The target is an alanine racemase from Clostridium, and the sequence used here may represent a single domain of it. The binding site is a largely hydrophobic face of a β-sheet, bordered by a short helix and by a loop near the amino terminus.

Target sequence: MKFTKIGGIPTWIQDAEYPQCPKCGEKMMFVGQVSMEDLEEYGEGIYYGFICNECKIAATGYQQT

Starting design, a 93-residue minibinder: QNHFQGYGGSIKEVLKVFFMEFRYLKKLINSKSKKNKKKLLQIYEEMDIETLEKIIKTFEEPKYGKYEKEVKEMIKTMKKGLKLKKEYVKANQ

The two are predicted to dock like this:
């Protein structure tokens, strides 16, 4: 199920892929995802947002079929 | 200096994803549509209060330069969503 969510567990379209913080090395915390279908007609894929709380670093990912 | 940093992209590109997520949340919160109210309830099902509080604190500490206004609006939206989630949980006890 591909939908926009805040918190919880990512809905991976492909293999699960959590970035590791480049400063401390820890797995980054999932903040949320936006399904492009929710934002625009015929939108494709999901953008994922992650943060490292201690290092104040953010990363994003994108997956589509 | 305590600036928020992006990884795997510029800070602008990284923040843009977060701005999209929370602008969508704001749209759902302000909507009168039954379809959008159902989508908001789905977001509440996945939303963890303690995790969102941690996220808010994480975004509040750093400086964002020219993006300060948009980040403040995003944090405001996060806090409103958190308040409404807490009310939803209380109403369903």
């Amino acid at each position: 199920m591909k939908f926009t969510k805040i918190g919880g567990i990512p809905t991976w379209i492909q293999d699960a892929e959590y970035p590791q913080c480049p400063k401390c090395g820890e797995k980054m915390m999932f903040v949320g995802q936006v399904s492009m279908e929710d934002l625009e007609e015929y939108g494709e894929g999901i953008y994922y947002g992650f943060i490292c709380n201690e290092c104040k670093i953010a990363a994003t990912g994108y997956q589509q079929t | 200096q305590n600036h928020f940093q992006g990884y795997g992209g510029s800070i602008k590109e990284v923040l843009k994803v977060f701005f999209m997520e929370f602008r969508y949340l704001k749209k759902l919160i302000n909507s009168k549509s039954k379809k959008n109210k159902k989508k908001l309830l789905q977001i509440y099902e996945e939303m963890d209060i303690e995790t969102l509080e941690k996220i808010i604190k994480t975004f509040e500490e750093p400086k964002y330069g020219k993006y300060e206004k948009e980040v403040k609006e995003m944090i405001k939206t996060m806090k409103k969503g958190l308040k409404l989630k807490k009310e939803y949980v209380k109403a369903n006890q």

All structures and outcomes are computed, so each gain or loss in binding is a prediction rather than a measurement.

The binder's first helix lies across the sheet, meeting target Val31, Val34 and Ala58, while binder Gln5 and Tyr7 pair their backbone with the sheet's edge. The second helix meets the loop around target Ile6, and the third covers target Ile51. Each trial alters the template, the best design so far, and is compared with it.

## Trial 1: positions 43 and 61

Combining p.Ile43Gln with p.Glu61Trp gives a far poorer predicted binder. In the template, Ile43 rests against target Ile6, and Glu61 forms a salt bridge with target Lys56. The changes remove a hydrophobic side chain and a complementary charge, but the variant cannot be placed reliably, so its contacts are unknown.

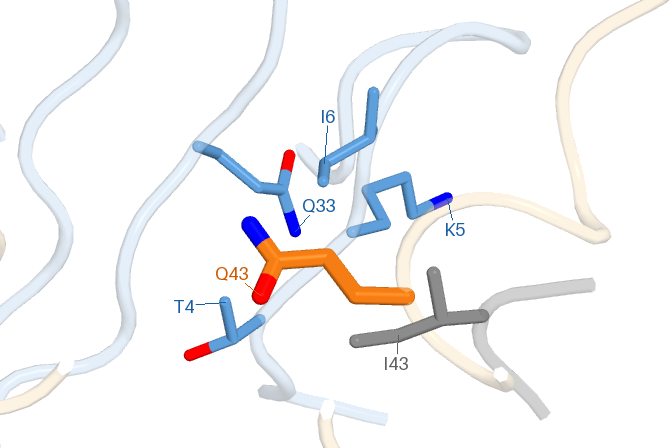
The p.Ile43Gln change, overlaid on the template's pose near target Lys5, Ile6 and Gln33, with the old side chain gray, the new one orange and target residues blue. Throughout, dashed lines are the polar contacts of just the one model drawn; only those that persist from model to model count as bonds in the text.

## Trial 2: positions 46 and 51

With p.Glu46Asp and p.Thr51Gln, the design is a better predicted binder and becomes the template. Asp46 keeps the salt bridge to target Lys5 and the backbone hydrogen bond to target Gly8, although it loses target Phe3. Whereas Thr51 only grazes target Met29, the longer Gln51 lies against target Gly7 and hydrogen-bonds to the target backbone at Gly8 and Phe30. These bonds plausibly contribute, though neither change is tested alone.

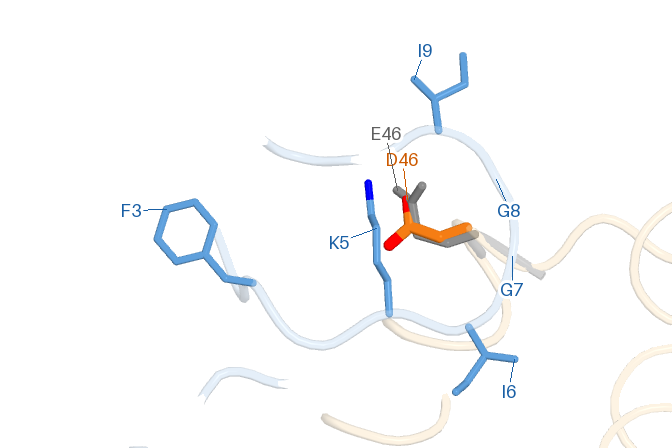
The p.Glu46Asp change beside target Phe3, Lys5 and Gly8.

## Trial 3: positions 21 and 24

A much poorer predicted binder results from p.Glu21Arg and p.Tyr24Trp. Binder Glu21 lies along target Gly32, Gln33 and Val34, and binder Tyr24 meets target Thr4, Asp38 and Leu39. The larger replacements may not fit, but no dependable model of the complex is available to confirm this.

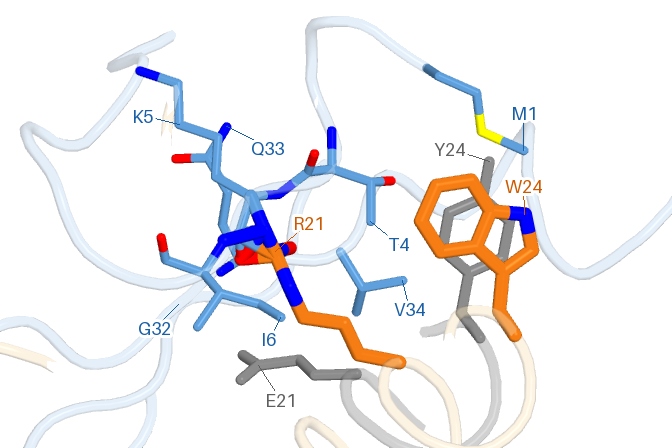
The p.Glu21Arg and p.Tyr24Trp changes near target Thr4, Gln33 and Val34.

## Trial 4: positions 17 and 20

The variant carrying p.Val17Leu and p.Met20Tyr is a far poorer predicted binder. Leu17 exchanges target Thr60 for Val34. Tyr20 hydrogen-bonds to the backbone of target Asp38 but gives up methionine's contacts with target Met36 and Tyr47. Binder Tyr24 also loses target Asp38 and Leu39, suggesting that the added bulk disturbs neighbouring packing.

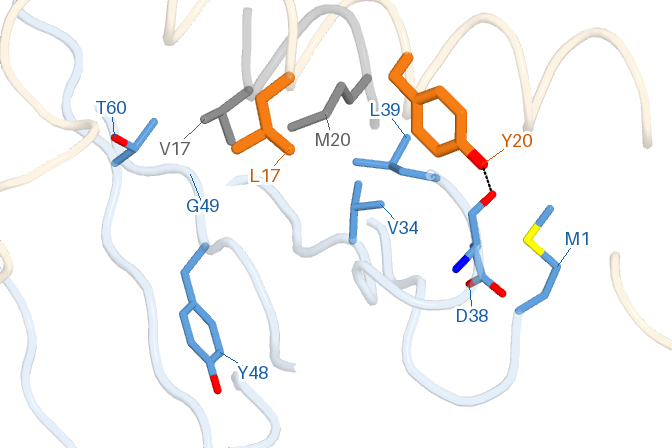
The p.Val17Leu and p.Met20Tyr changes among target Val34, Asp38, Leu39 and Thr60.

## Trial 5: positions 18 and 61

Together, p.Phe18Trp and p.Glu61Arg make a much poorer predicted binder. Phe18 spans target Val31, Gly49, Phe50 and Ala58, whereas Trp18 retains only Val31, perhaps because its ring is too large for the space above the glycine. Arg61 replaces the salt bridge to target Lys56 with a like charge and makes no lasting contact.

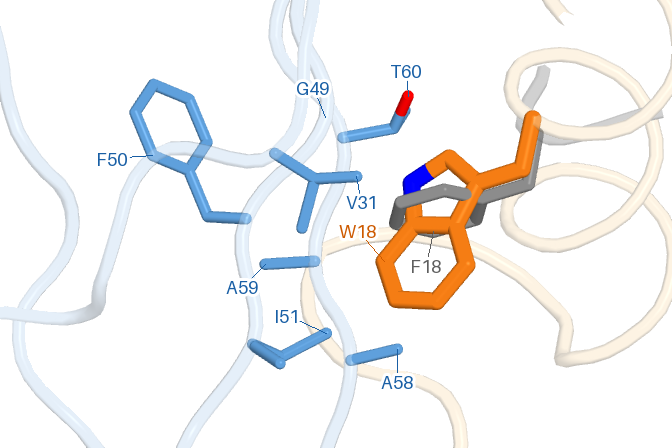
The p.Phe18Trp change over target Val31, Gly49 and Ala58.

## Trial 6: positions 61 and 62

Introducing p.Glu61Trp and p.Pro62Tyr yields a far poorer predicted binder. Both positions still touch target Lys56, and Tyr62 adds a hydrogen bond to its backbone, but the salt bridge disappears. Losing that charge pair, or proline's restraint on the binder loop, may outweigh the new bond.

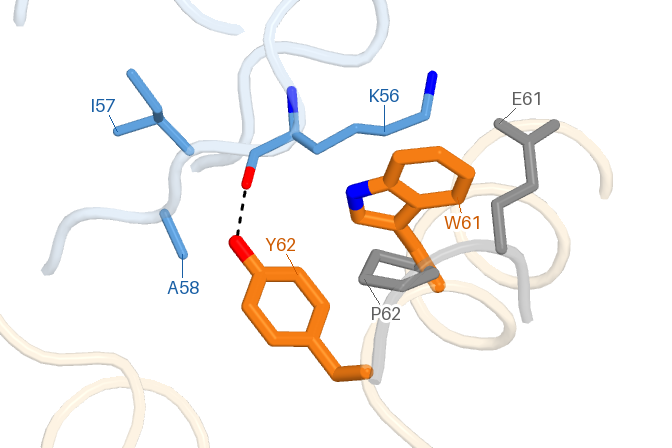
The p.Glu61Trp and p.Pro62Tyr changes beside target Lys56, Ile57 and Ala58.

## Trial 7: positions 22 and 25

With p.Phe22Trp and p.Leu25Lys, the design is a much poorer predicted binder. In the template, Phe22 covers target Ile6 and Val31, while Leu25 just brushes the same isoleucine. A larger ring and a charge may suit this hydrophobic patch badly, although the variant's placement is too uncertain to interpret.

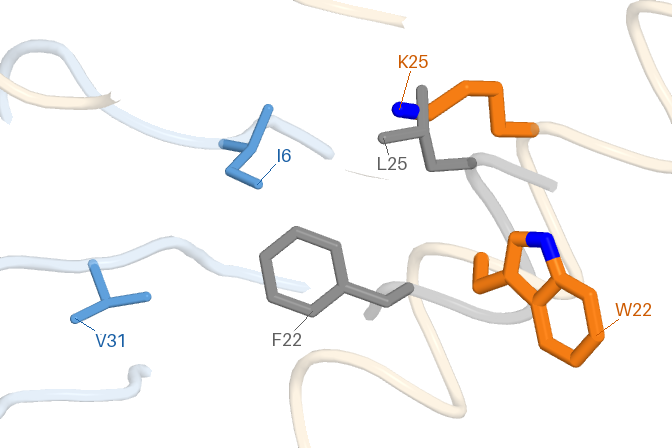
The p.Phe22Trp and p.Leu25Lys changes near target Ile6 and Val31.

## Trial 8: positions 21 and 46

The changes p.Glu21Met and p.Asp46Glu produce a better predicted binder, and both pass into the template. Met21 keeps the contacts with target Gly32, Gln33 and Val34 and adds target Tyr48. The restored Glu46 makes the same interactions as aspartate. A flexible, nonpolar side chain probably suits this part of the sheet better than a carboxylate, although the paired changes prevent firm attribution.

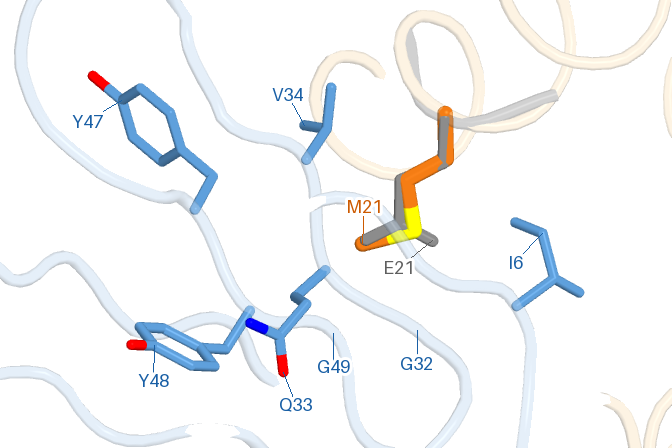
The p.Glu21Met change against target Gly32, Gln33, Val34 and Tyr48.

## Trial 9: positions 14 and 51

Pairing p.Val14Ile with p.Gln51His gives a comparable predicted binder, so the template stands. Ile14, like valine, touches target Ala58 and Thr60. His51 preserves the hydrogen bonds to target Gly8 and Phe30 and extends to target Met29, while binder Glu46 loses its backbone bond to target Gly8. The gains and losses may cancel.

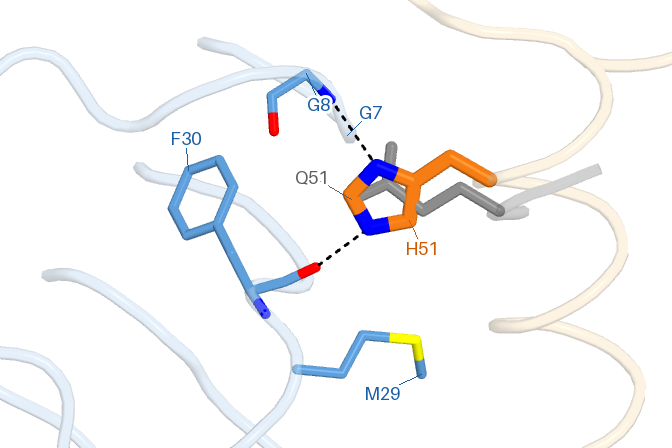
The p.Gln51His change beside target Gly7, Gly8, Met29 and Phe30.

## Trial 10: positions 7 and 21

The variant with p.Tyr7Leu and p.Met21Ile is about as good a predicted binder as the template, which is retained. Leu7 keeps tyrosine's contacts with target Pro22 and Ala59 and its backbone bond to target Ala58. Ile21 trades target Tyr48 for Ile6, consistent with this position accepting different aliphatic shapes.

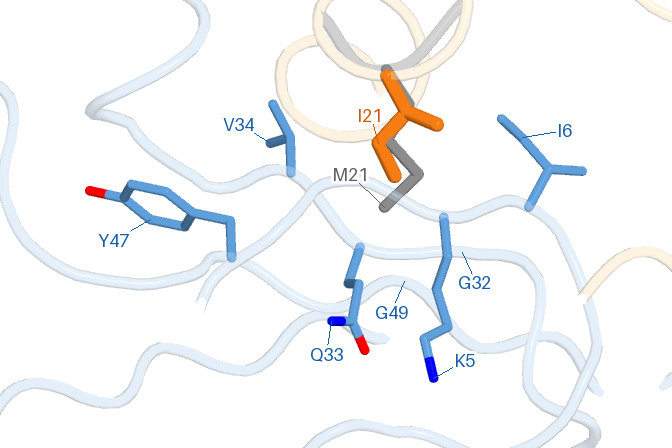
The p.Met21Ile change near target Ile6, Gly32, Gln33 and Val34.

## Trial 11: positions 5 and 21

Applying p.Gln5Leu and p.Met21His leaves a far poorer predicted binder. Leu5 maintains the backbone pairing and adds contact with target Ile57. His21 loses target Tyr48 but hydrogen-bonds to the target backbone at Lys5 and Gln33. These contacts do not explain so large a decline, though burying a polar ring may be costly.

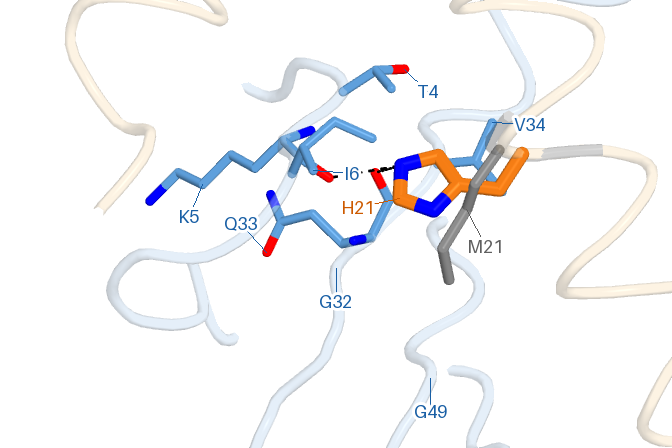
The p.Met21His change near target Lys5, Ile6 and Gln33.

## Trial 12: positions 24 and 42

The design bearing p.Tyr24Lys and p.Gln42Leu is a poorer predicted binder. Lys24 keeps target Thr4 but loses Asp38 and Leu39, and Leu42 lacks glutamine's contact with target Lys2. Binder Met20 also parts from target Met36 and Tyr47, so the tyrosine ring may help organise the packing beside the target helix.

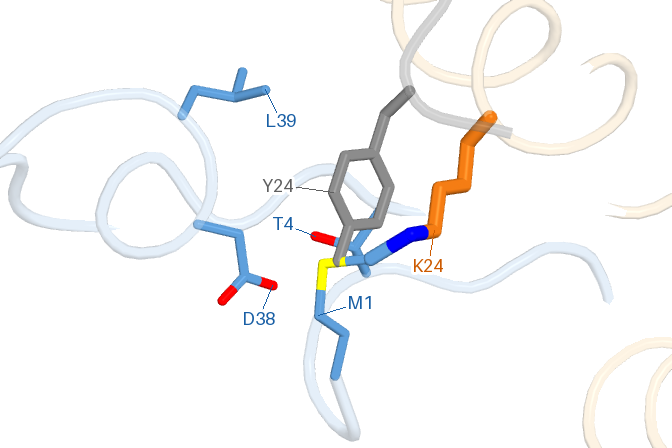
The p.Tyr24Lys change near target Thr4, Asp38 and Leu39.

## Trial 13: positions 22 and 42

Combining p.Phe22Arg and p.Gln42Glu makes a much poorer predicted binder. Glu42 still meets target Lys2, but Arg22 abandons the hydrophobic patch of target Ile6 and Val31. The binder shifts, and its Gln5 and Tyr7 lose their backbone bonds to target Ala58. Phe22 may therefore help hold the whole interface in register.

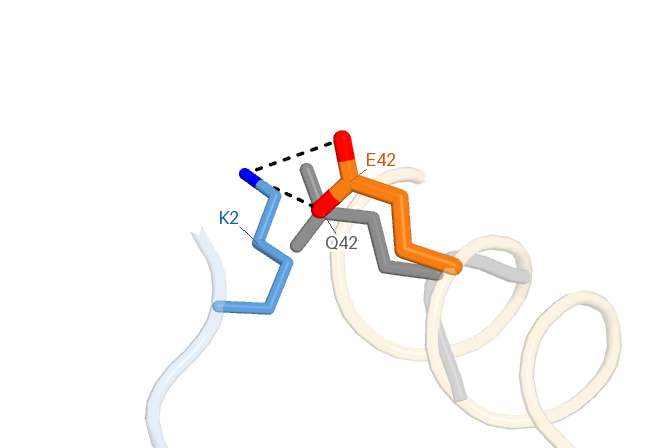
The p.Gln42Glu change beside target Lys2.

## Trial 14: positions 18 and 51

With p.Phe18Gln and p.Gln51Thr, the result is a far poorer predicted binder. Gln18 merely skims target Val31, Gly49 and Ala58, where phenylalanine sits closely, and Thr51 makes neither of the hydrogen bonds to target Gly8 and Phe30. Both losses probably matter.

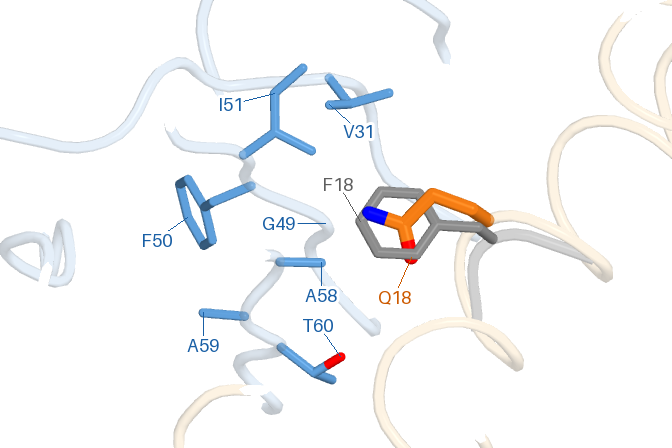
The p.Phe18Gln change over target Val31, Gly49 and Ala58.

## Trial 15: positions 7 and 91

The changes p.Tyr7Asp and p.Ala91Lys give an essentially equivalent predicted binder and are not carried forward. Asp7 loses target Ala59 but retains target Pro22 and the backbone bond to target Ala58, suggesting that its backbone matters more than its side chain. Binder position 91 has no persistent target contact in either form.

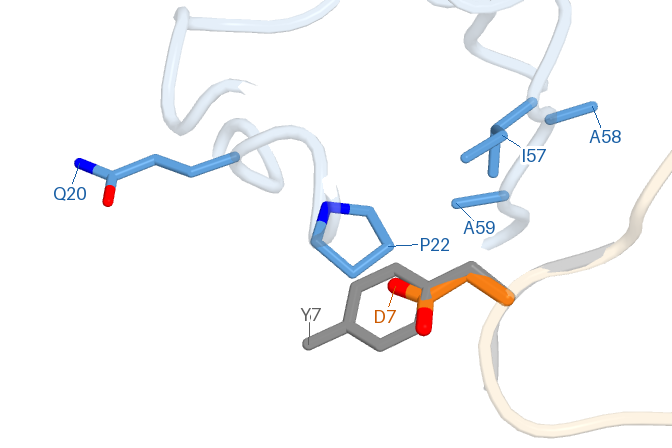
The p.Tyr7Asp change near target Pro22, Ala58 and Ala59.

## Trial 16: positions 21 and 46

Together, p.Met21Tyr and p.Glu46Val yield a much poorer predicted binder. Tyr21 leaves target Gly32 and Tyr48 and hydrogen-bonds to the target backbone at Lys5 and Ile6, while binder Phe22 loses target Val31. Val46 forfeits both the salt bridge to target Lys5 and the backbone bond to target Gly8. Crowding by the ring and a looser hold on the loop could each contribute.

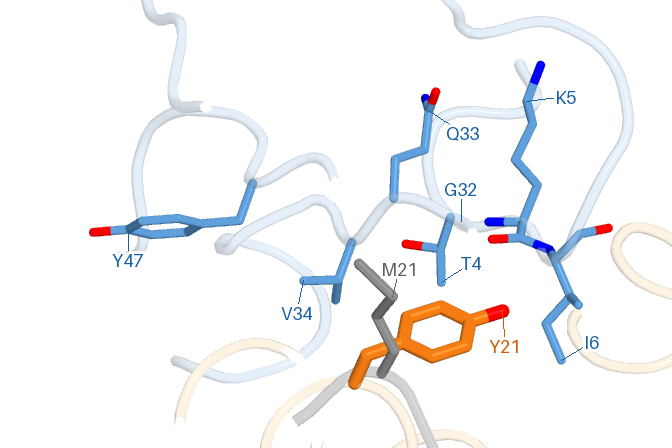
The p.Met21Tyr change among target Lys5, Ile6, Gln33 and Val34.

## Trial 17: positions 18 and 46

The variant with p.Phe18Val and p.Glu46Ser is a far poorer predicted binder. Val18 scarcely reaches target Val31, and Ser46 touches target Lys5 without the salt bridge or the bond to target Gly8. The binder moves and loses its backbone pairing with target Ala58, as might be expected if the shorter side chains no longer anchor it.

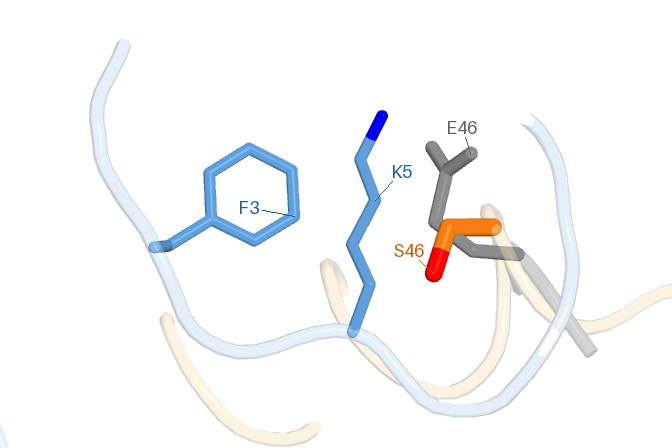
The p.Glu46Ser change beside target Phe3 and Lys5.

## Trial 18: positions 1 and 58

Introducing p.Gln1Val and p.Thr58Glu gives a poorer predicted binder. Binder position 1 makes no stable contact before or after. Glu58 gains a salt bridge to target Lys56 but loses threonine's hydrogen bond to target Asn53. Since binder Glu61 already pairs with that lysine, another carboxylate may add too little to compensate.

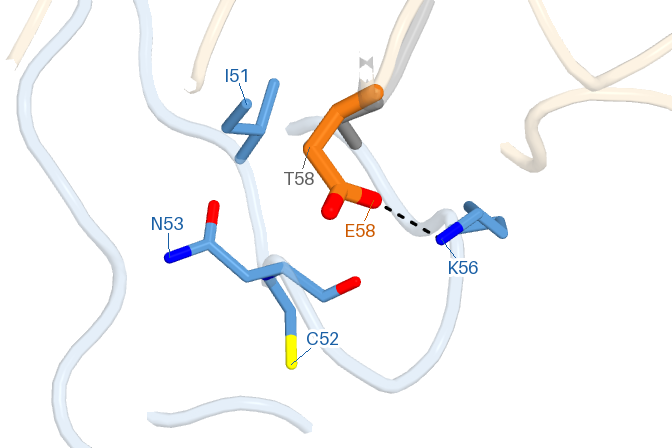
The p.Thr58Glu change near target Ile51, Asn53 and Lys56.

## The resulting design

The best design overall is the template from trial 8, a far better predicted binder than the starting design. It differs from the start by p.Glu21Met and p.Thr51Gln, position 46 having returned to glutamate.

Final sequence: QNHFQGYGGSIKEVLKVFFMMFRYLKKLINSKSKKNKKKLLQIYEEMDIEQLEKIIKTFEEPKYGKYEKEVKEMIKTMKKGLKLKKEYVKANQ

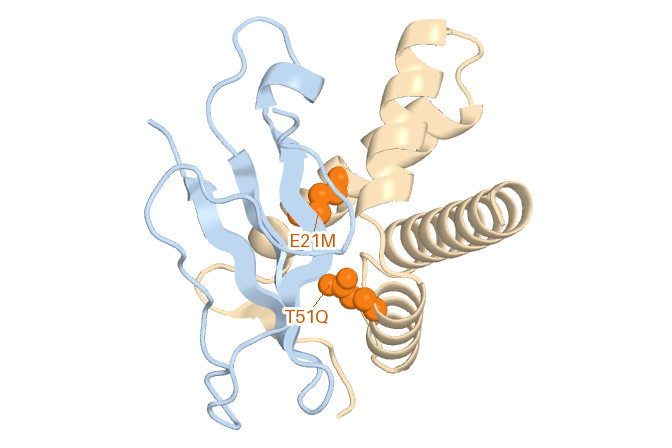
The final complex, with the target pale blue, the binder pale orange and the side chains from p.Glu21Met and p.Thr51Gln as orange spheres.

Because the changes come in pairs, preferences at individual positions remain inferences. The predictions favor a hydrophobic first helix fitted closely to the sheet, with binder Phe18 over target Val31, Gly49 and Ala58, and binder Phe22 against target Ile6 and Val31. Methionine or isoleucine suits binder position 21, flanked by Val17, Met20 and Tyr24.

Around this core, they favor specific polar partners on the binder: glutamine or histidine at 51 for the target backbone at Gly8 and Phe30, acidic residues at 46 and 61 for target Lys5 and Lys56, and threonine at 58 for target Asn53. Binder position 7 accepts varied side chains while its backbone stays paired with the sheet. The predictions disfavor enlarging, shrinking or charging the central phenylalanines, placing arginine or an aromatic ring at position 21, and giving up the peripheral salt bridges.